The target is a DUF7683 domain-containing protein from the Rhizobium/Agrobacterium group.

Target sequence: MQKVERYIASFEKTGSRLLIKKVRIPGDDLEYLKTIFAVKDDDPCMYDYYDLTEDLAEKLIERYGFEFSFSEFDYALGAEAV

Starting nanobody, numbered sequentially along the chain: QVQLVESGGGLVQAGGTLKLSCAASGSILSFIFMAWYRQAPGKQRELVASISGDGNILYADSVKGRFTISKDNAENTLYLRMNSLKPEDTAVYYCKASLLRRGRRYDYWGQGTQVTVSS

A model of the two together, with the target as the first chain:
């Protein structure tokens, strides 16, 4: 079975679209993430990127202690095999 | 405006092999995500395989070990090599690519290529 880690990816708001940082979500927390993101019908395992809004970020701060600066960066939830 | 064009579909016997291609109209280095999806008649579309901009690959359980996603940055092309094909792999296969520009995400889809696996 494929092991999957989840992360919050940071992207510069410039036209470069550079991925500059990934911060891992600890543990296998897919079921929690499904409760706060609108999971796409064609992606039940959440393998695509999911955009992070400021409202969602507040939930992630509360649960994981992440820091965000939406004036400087865009953020998305991503997945990768380990 | 990015255009994606799939090719390589067709009719194949069970156990056979096909290689799908998805040619992009521009550089694929700018995409944060590329993937193959498929949709069988009367069924919900499903993600088959994906590759992130930094090279991380994921497969649906139904195809893992049989399908291989890859990309060629010089040719701006995404591939799906499908081995050990089964009748349940019969579907229209779609290429998807995503990029992020000035804080906005853009998703692009190809028109699809038909794969038919006969017994």
């Amino acid at each position: 079975m494929q092991k999957v880690e989840r992360y919050i990816a940071s992207f510069e708001k410039t036209g470069s679209r550079l991925l500059i940082k990934k911060v891992r979500i600890p543990g296998d927390d897919l079921e929690y993430l499904k409760t706060i993101f609108a999971v796409k019908d064609d992606d039940p395992c959440m393998y695509d990127y999911y955009d992070l809004t400021e409202d969602l970020a507040e939930k992630l701060i509360e649960r994981y202690g992440f820091e965000f600066s939406f004036s400087e960066f865009d953020y998305a939830l991503g997945a990768e095999a380990v | 405006q990015v255009q994606l064009v799939e090719s390589g579909g067709g009719l194949v016997q069970a156990g056979g092999t096909l290689k799908l291609s998805c040619a992009a109209s521009g550089s694929i280095l700018s995409f944060i995500f590329m993937a193959w999806y498929r949709q069988a008649p009367g069924k919900q579309r499903e993600l088959v395989a994906s590759i992130s901009g930094d090279g991380n690959i994921l497969y649906a359980d139904s195809v893992k070990g049989r399908f291989t996603i890859s990309k060629d940055n010089a040719e701006n092309t995404l591939y799906l090599r499908m081995n050990s094909l089964k009748p349940e792999d019969t579907a229209v296969y779609y290429c998807k690519a995503s990029l992020l520009r000035r804080g906005r995400r853009y998703d692009y889809w190809g028109q699809g290529t038909q794969v038919t696996v006969s017994s």

All structures and effects on binding described here are computed estimates, untested by experiment.

Trial 1 made two replacements in the binder, N56K+R105Y. In CDR2, N56 had hydrogen-bonded to target E80. In CDR3, R105 had formed salt bridges with target D48 and D51, lain against Y49 and bonded to its backbone, and sat near the like-charged K40. The predicted effect on binding was strongly negative. No reliable complex emerged, and the loss could not be divided between the two replacements.

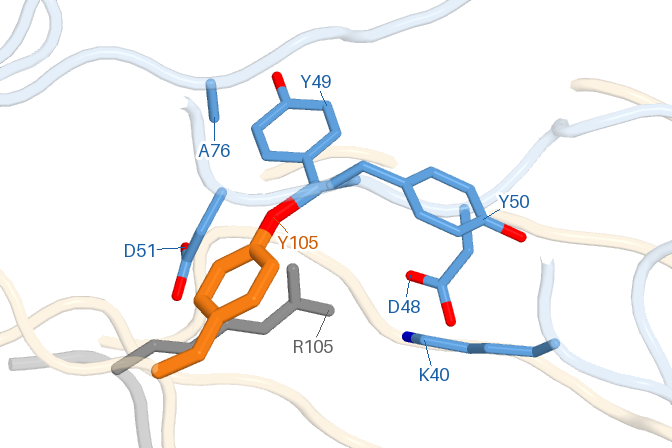
R105Y beside target D48, Y49 and D51, with the old side chain in gray, the new one in orange and the target's residues in blue. Here and below, any dashes link polar atoms that lie close in one sampled model; a bond that most other predictions lack is treated as absent in the text.

Trial 2 tested G103N in CDR3, where the glycine's backbone had hydrogen-bonded to target D74. Versus the running best, still the starting design, the variant was probably a far weaker binder. Its placement was uncertain. Glycine adopts backbone angles that other residues find costly, and the loop may have needed that freedom to reach D74.

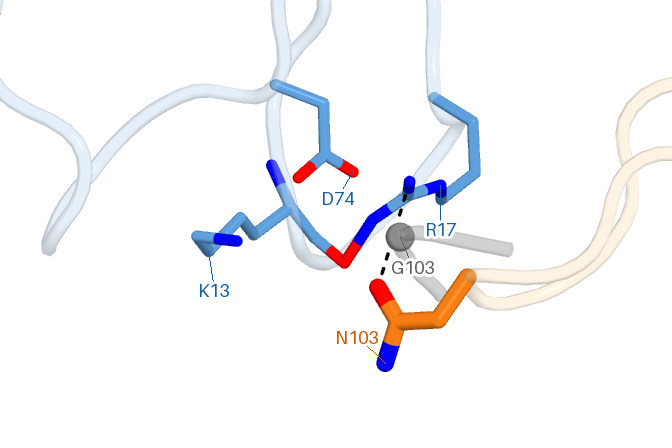
G103N with target K13, R17 and D74.

Trial 3 applied R105Y alone, removing the arginine that bridged target D48 and D51. This yielded a binder predicted to grip much less firmly, with no dependable pose. The tyrosine was thus enough to account for the result of trial 1. It gave up the salt bridges, and its rigid ring may have fitted poorly beside target Y49.

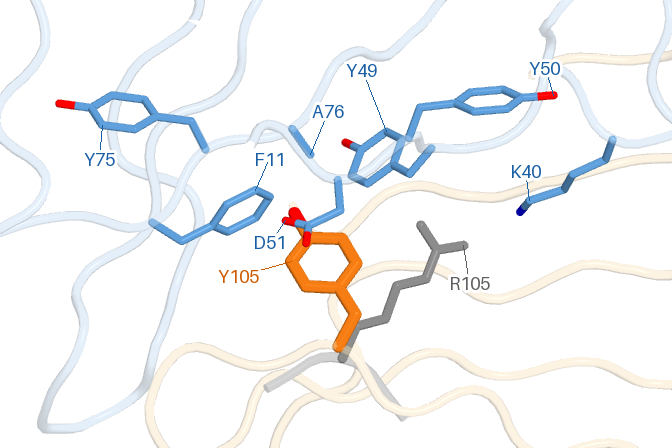
R105Y among target K40, Y49, Y50 and D51.

Trial 4 combined D54L+L99N. In CDR2, D54 had touched target L19 and paired with K22, although it also lay near the acidic E80. In CDR3, L99 had rested against target R17. The computed effect was sharply negative, and the binder found no convincing position. Losing the salt bridge was a plausible cause, but neither replacement was tested alone.

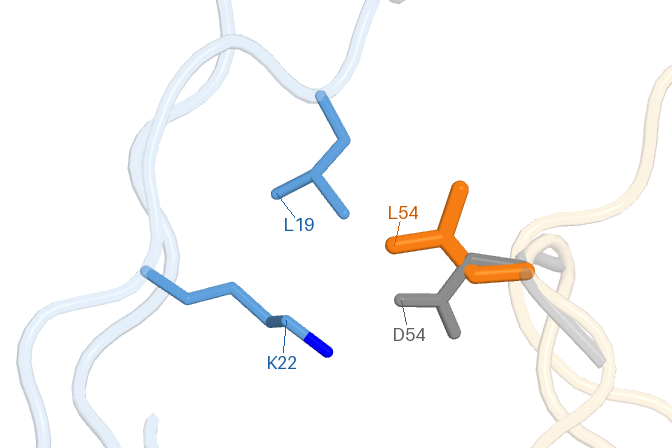
D54L laid onto the earlier pose, with target L19 and K22.

Trial 5 introduced N56D+L99V, altering the binder's hydrogen bond to target E80 and its contact with R17. The variant was probably much weaker than the running best, and its structure on the target remained unresolved. An aspartate facing E80 could have been repelled, though the shorter side chain at binder position 99 might also have contributed.

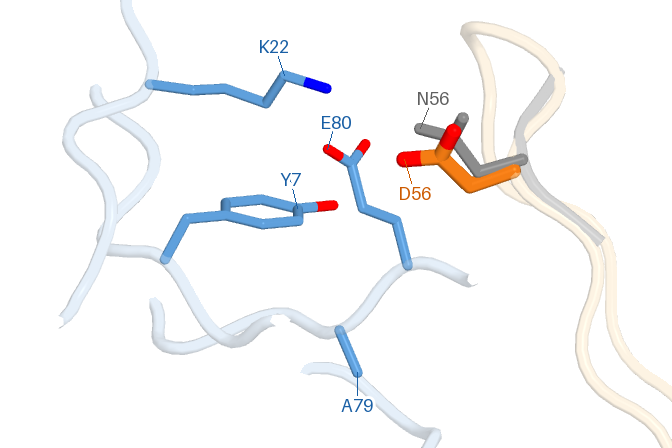
N56D laid onto the earlier pose, with target Y7, K22, A79 and E80.

Trial 6 paired L58I+L100T. In CDR2, L58 had nestled among target Q2, Y47, A79, E80 and A81, while L100 in CDR3 had leaned on target F11. The modelled grip was far looser, with no trustworthy pose. Both new residues branch close to the backbone and threonine is more polar, so either might have spoiled a leucine's fit.

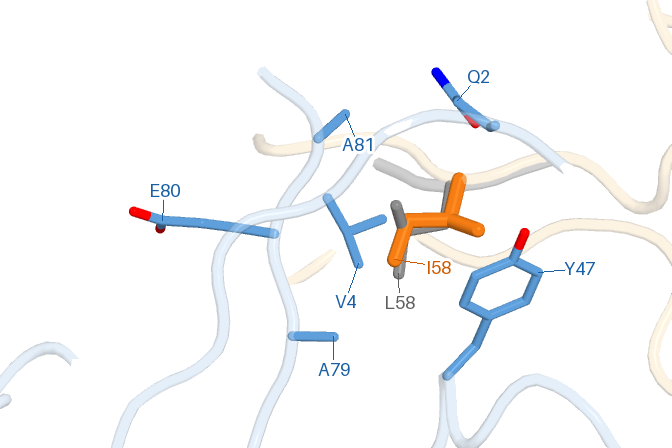
L58I among target Q2, V4, Y47, A79, E80 and A81.

Trial 7 made the single replacement L100E at the binder's contact with target F11. The predicted effect was strongly negative. No well-defined complex formed in the model. A carboxylate is a poor partner for a phenyl ring, and the nearby target D74 may have repelled it as well.

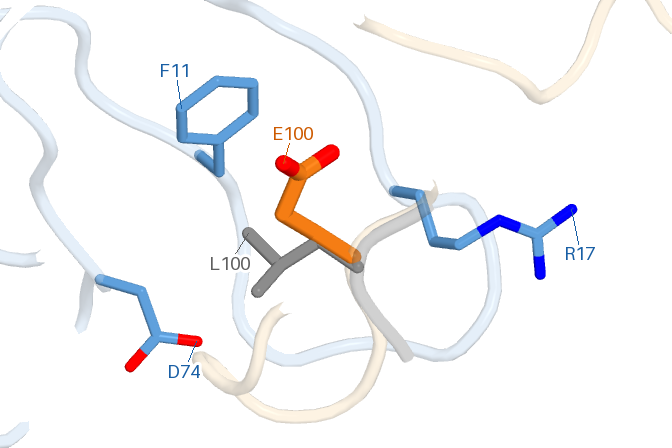
L100E laid onto the earlier pose, with target F11, R17 and D74.

Trial 8 tested R105M, exchanging the arginine that paired with target D48 and D51 and lay close to K40. Versus the running best, this variant was probably the stronger binder, and it was carried forward. M105 settled against target Y49, Y50 and D51 and made a backbone hydrogen bond to D51. Elsewhere, binder D61 gained a hydrogen bond to target Q2, while binder L58 lost contact with A81. Methionine apparently kept arginine's slender, flexible shape without putting a charge near K40, and this seemed to outweigh the lost salt bridges.

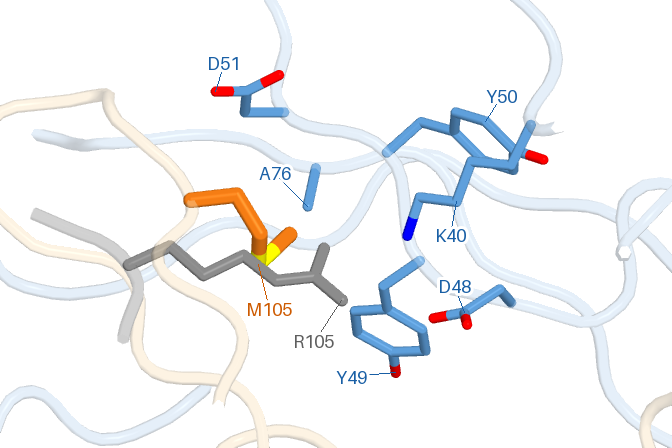
R105M among target K40, D48, Y49, Y50 and D51.

Trial 9 combined F33Y+R101G. In CDR1, F33 had lain against target D48 and Y49, and in CDR3, R101 had touched the like-charged target R17. The variant was predicted to grip about as firmly as the running best and was not kept. Y33 preserved the ring's contacts, while G101 only grazed R17 and target D74, and binder D61 let go of Q2. Relief of repulsion may have offset the lost contacts.

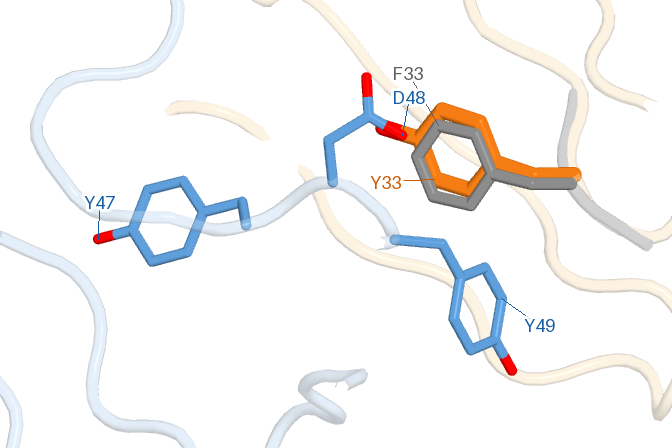
F33Y with target Y47, D48 and Y49.

Trial 10 placed M105H where the methionine had met target Y49, Y50 and D51. The computed effect was heavily negative, and the pose became unreliable. Like tyrosine, histidine brought a rigid ring to a site that seemed to prefer a pliable chain.

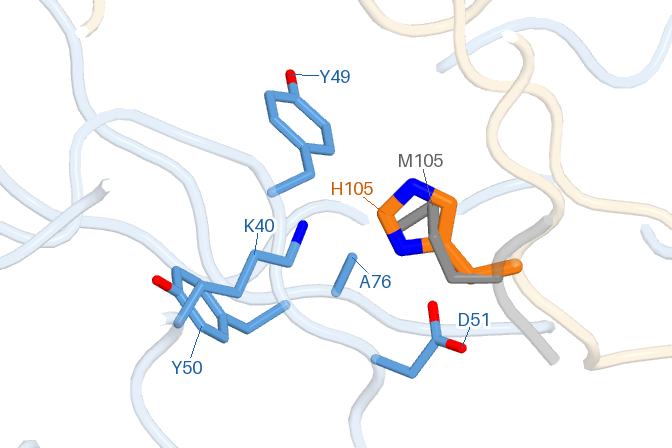
M105H among target K40, Y49, Y50 and D51.

Trial 11 introduced I32V+I57E. In CDR1, I32 had contacted target F11 and Y49, whereas I57 in CDR2 had only brushed target A81. The variant was probably the stronger binder and became the running best. V32 kept both aromatic partners, E57 remained peripheral, and binder M105 lost its contact with target Y50. These contacts did not explain the gain, and neither replacement could be credited separately.

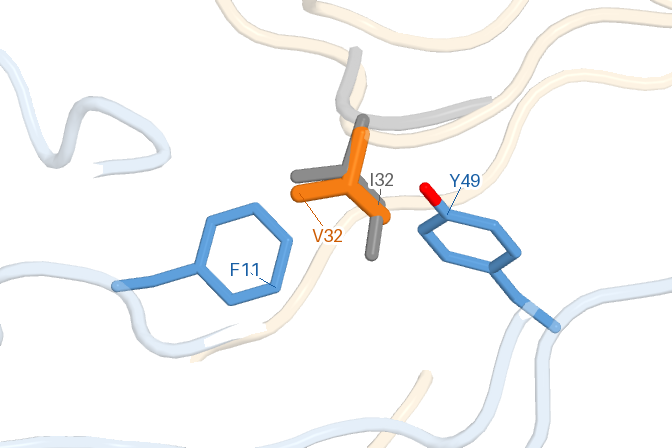
I32V with target F11 and Y49.

Trial 12 made two CDR3 replacements, S98N+R104D, at residues that had only skimmed target D48 and D51, respectively. The resulting binder was expected to hold less firmly. N98 gained a hydrogen bond to D48, and the backbone of binder L100 gained one to target R17, but D104 put a negative charge near D51. That repulsion may have outweighed both new bonds.

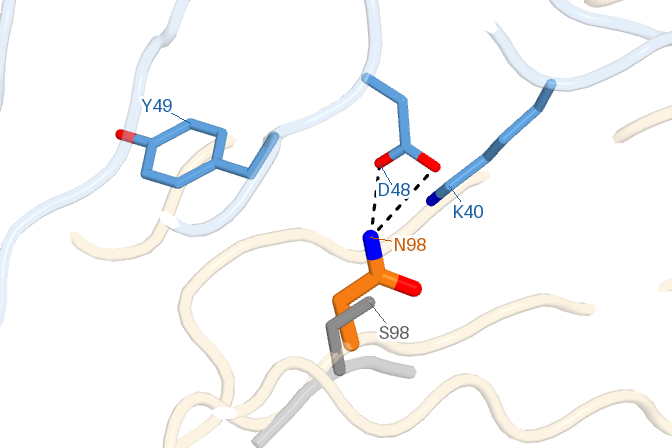
S98N with target K40, D48 and Y49.

Trial 13 restored the original arginine through M105R, replacing the methionine that lay on target Y49 and D51. The predicted effect was strongly negative. The binder shifted, and R105 now formed salt bridges with target D42, D43 and D48. Binder V32, D61 and L100 lost their contacts with target Y49, Q2 and D74, respectively. In this background, the acidic patch seemed to draw arginine into new pairings at the expense of the wider fit.

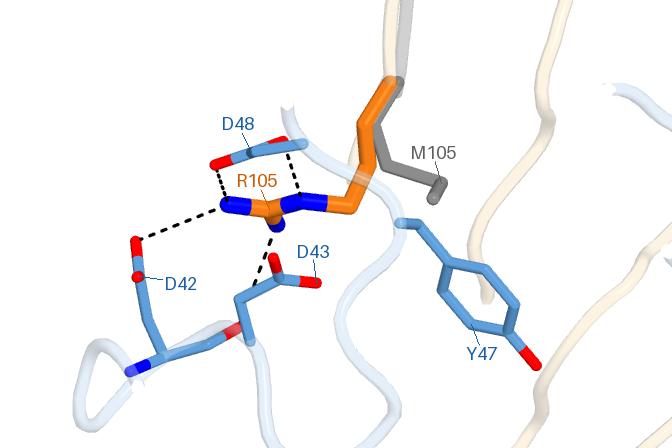
M105R with target D42, D43, Y47 and D48, the old binder laid onto the new pose.

Trial 14 tested D107L in CDR3, where the aspartate had formed a salt bridge with target K40. Versus the running best, the variant was probably weaker. L107 hardly reached K40, suggesting that the charge pair had been useful and that leucine found little to replace it.

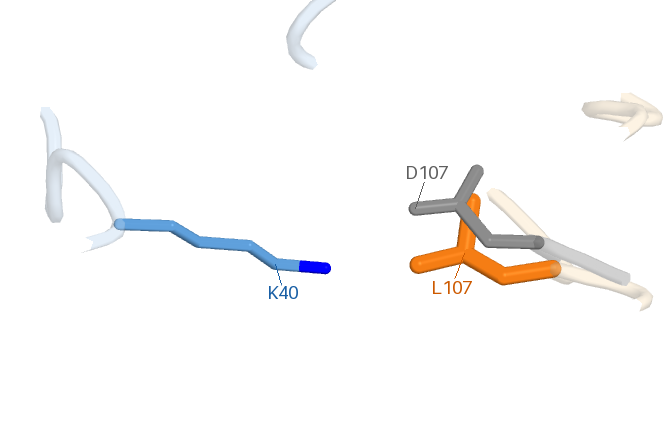
D107L with target K40.

Trial 15 applied L58F to the CDR2 leucine, which by then touched target Q2, Y47 and E80. This yielded a binder predicted to grip more firmly, and it became the running best. F58 kept Q2 and Y47, left E80 and reached target V4. Binder S52 also met target Y49, and binder D61 added hydrogen bonds to Q2. The broader ring probably covered the nonpolar surface of V4 and Y47 more fully.

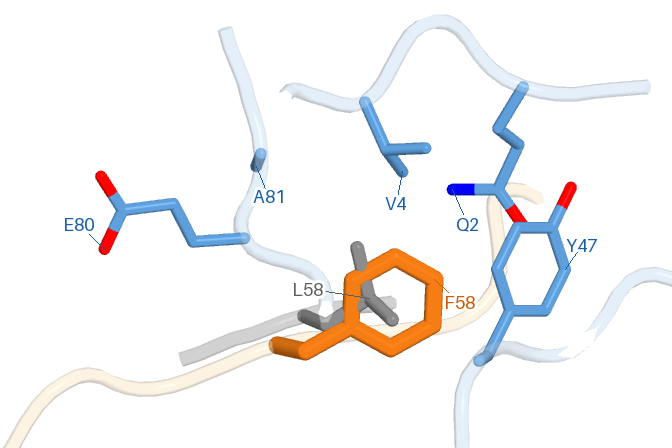
L58F among target Q2, V4, Y47, E80 and A81.

Trial 16 revisited M105H in this new background, again at the contact with target Y49 and D51. The computed effect was once more strongly negative, with no credible pose. The intervening replacements had evidently not made the site more tolerant of histidine.

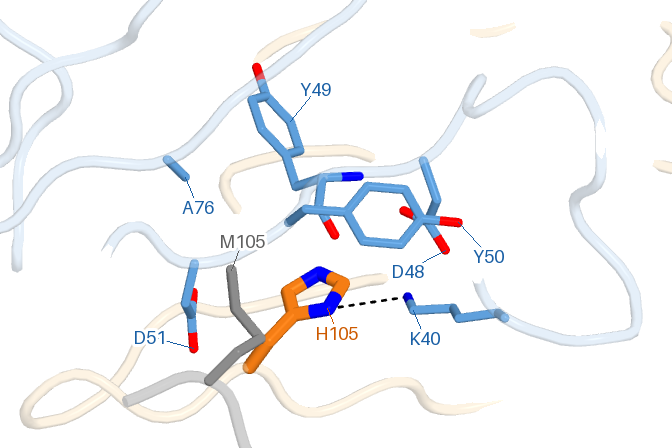
M105H among target K40, D48, Y49, Y50 and D51.

Trial 17 introduced F33P at the CDR1 ring that rested on target D48 and Y49. The variant was probably a far weaker binder and could not be placed reliably. Tyrosine had preserved these contacts, whereas proline removed the aromatic surface and may also have distorted the backbone.

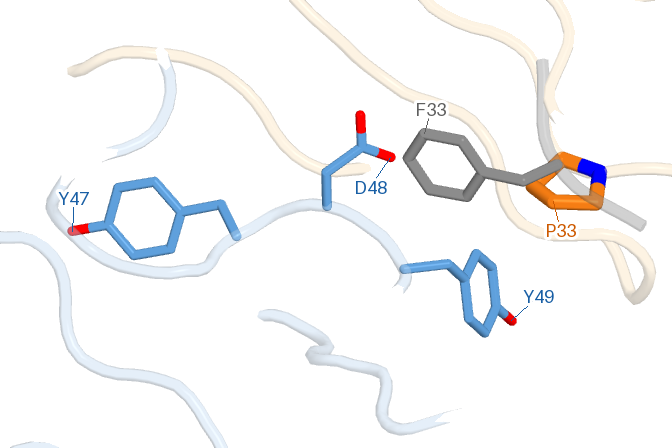
F33P with target Y47, D48 and Y49.

The best design overall came from trial 15 and carried I32V+I57E+L58F+R105M. It had a well-defined modelled interface and was predicted to bind far better than the starting nanobody.

Final sequence: QVQLVESGGGLVQAGGTLKLSCAASGSILSFVFMAWYRQAPGKQRELVASISGDGNEFYADSVKGRFTISKDNAENTLYLRMNSLKPEDTAVYYCKASLLRRGRMYDYWGQGTQVTVSS

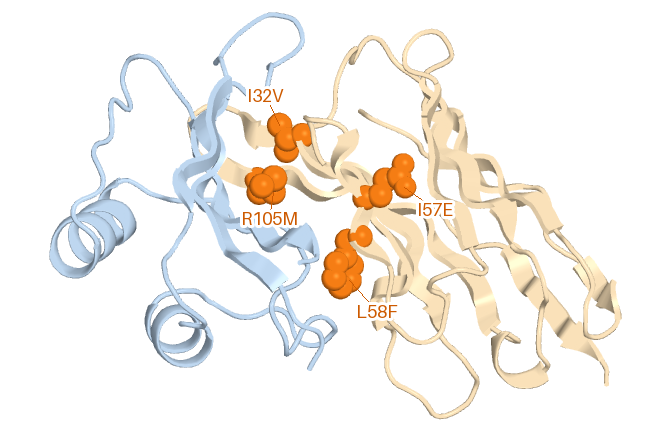
The final complex, with the target in pale blue, the binder in pale orange and the side chains that differ from the start as orange spheres.

Taken together, the predictions favored nonpolar side chains on the target's aromatic residues. Target F11 and Y49 were served by a small aliphatic residue at binder position 32, an aromatic ring at 33 and leucine at 100, while target V4 and Y47 suited phenylalanine at 58. Binder position 105 did best with flexible, uncharged methionine against target Y49 and D51.

Around this core, the favored design kept glycine at 103 for its backbone bond to target D74 and aspartate at 107 for target K40. It also retained salt bridges from binder R45, D54 and K96 to target D42, K22 and D48, respectively, though none was tested in isolation. The predictions argued against tyrosine, histidine or a return to arginine at binder position 105, proline at 33, asparagine at 103 and glutamate at 100. More tentatively, they discouraged acidic residues facing target D51 or E80.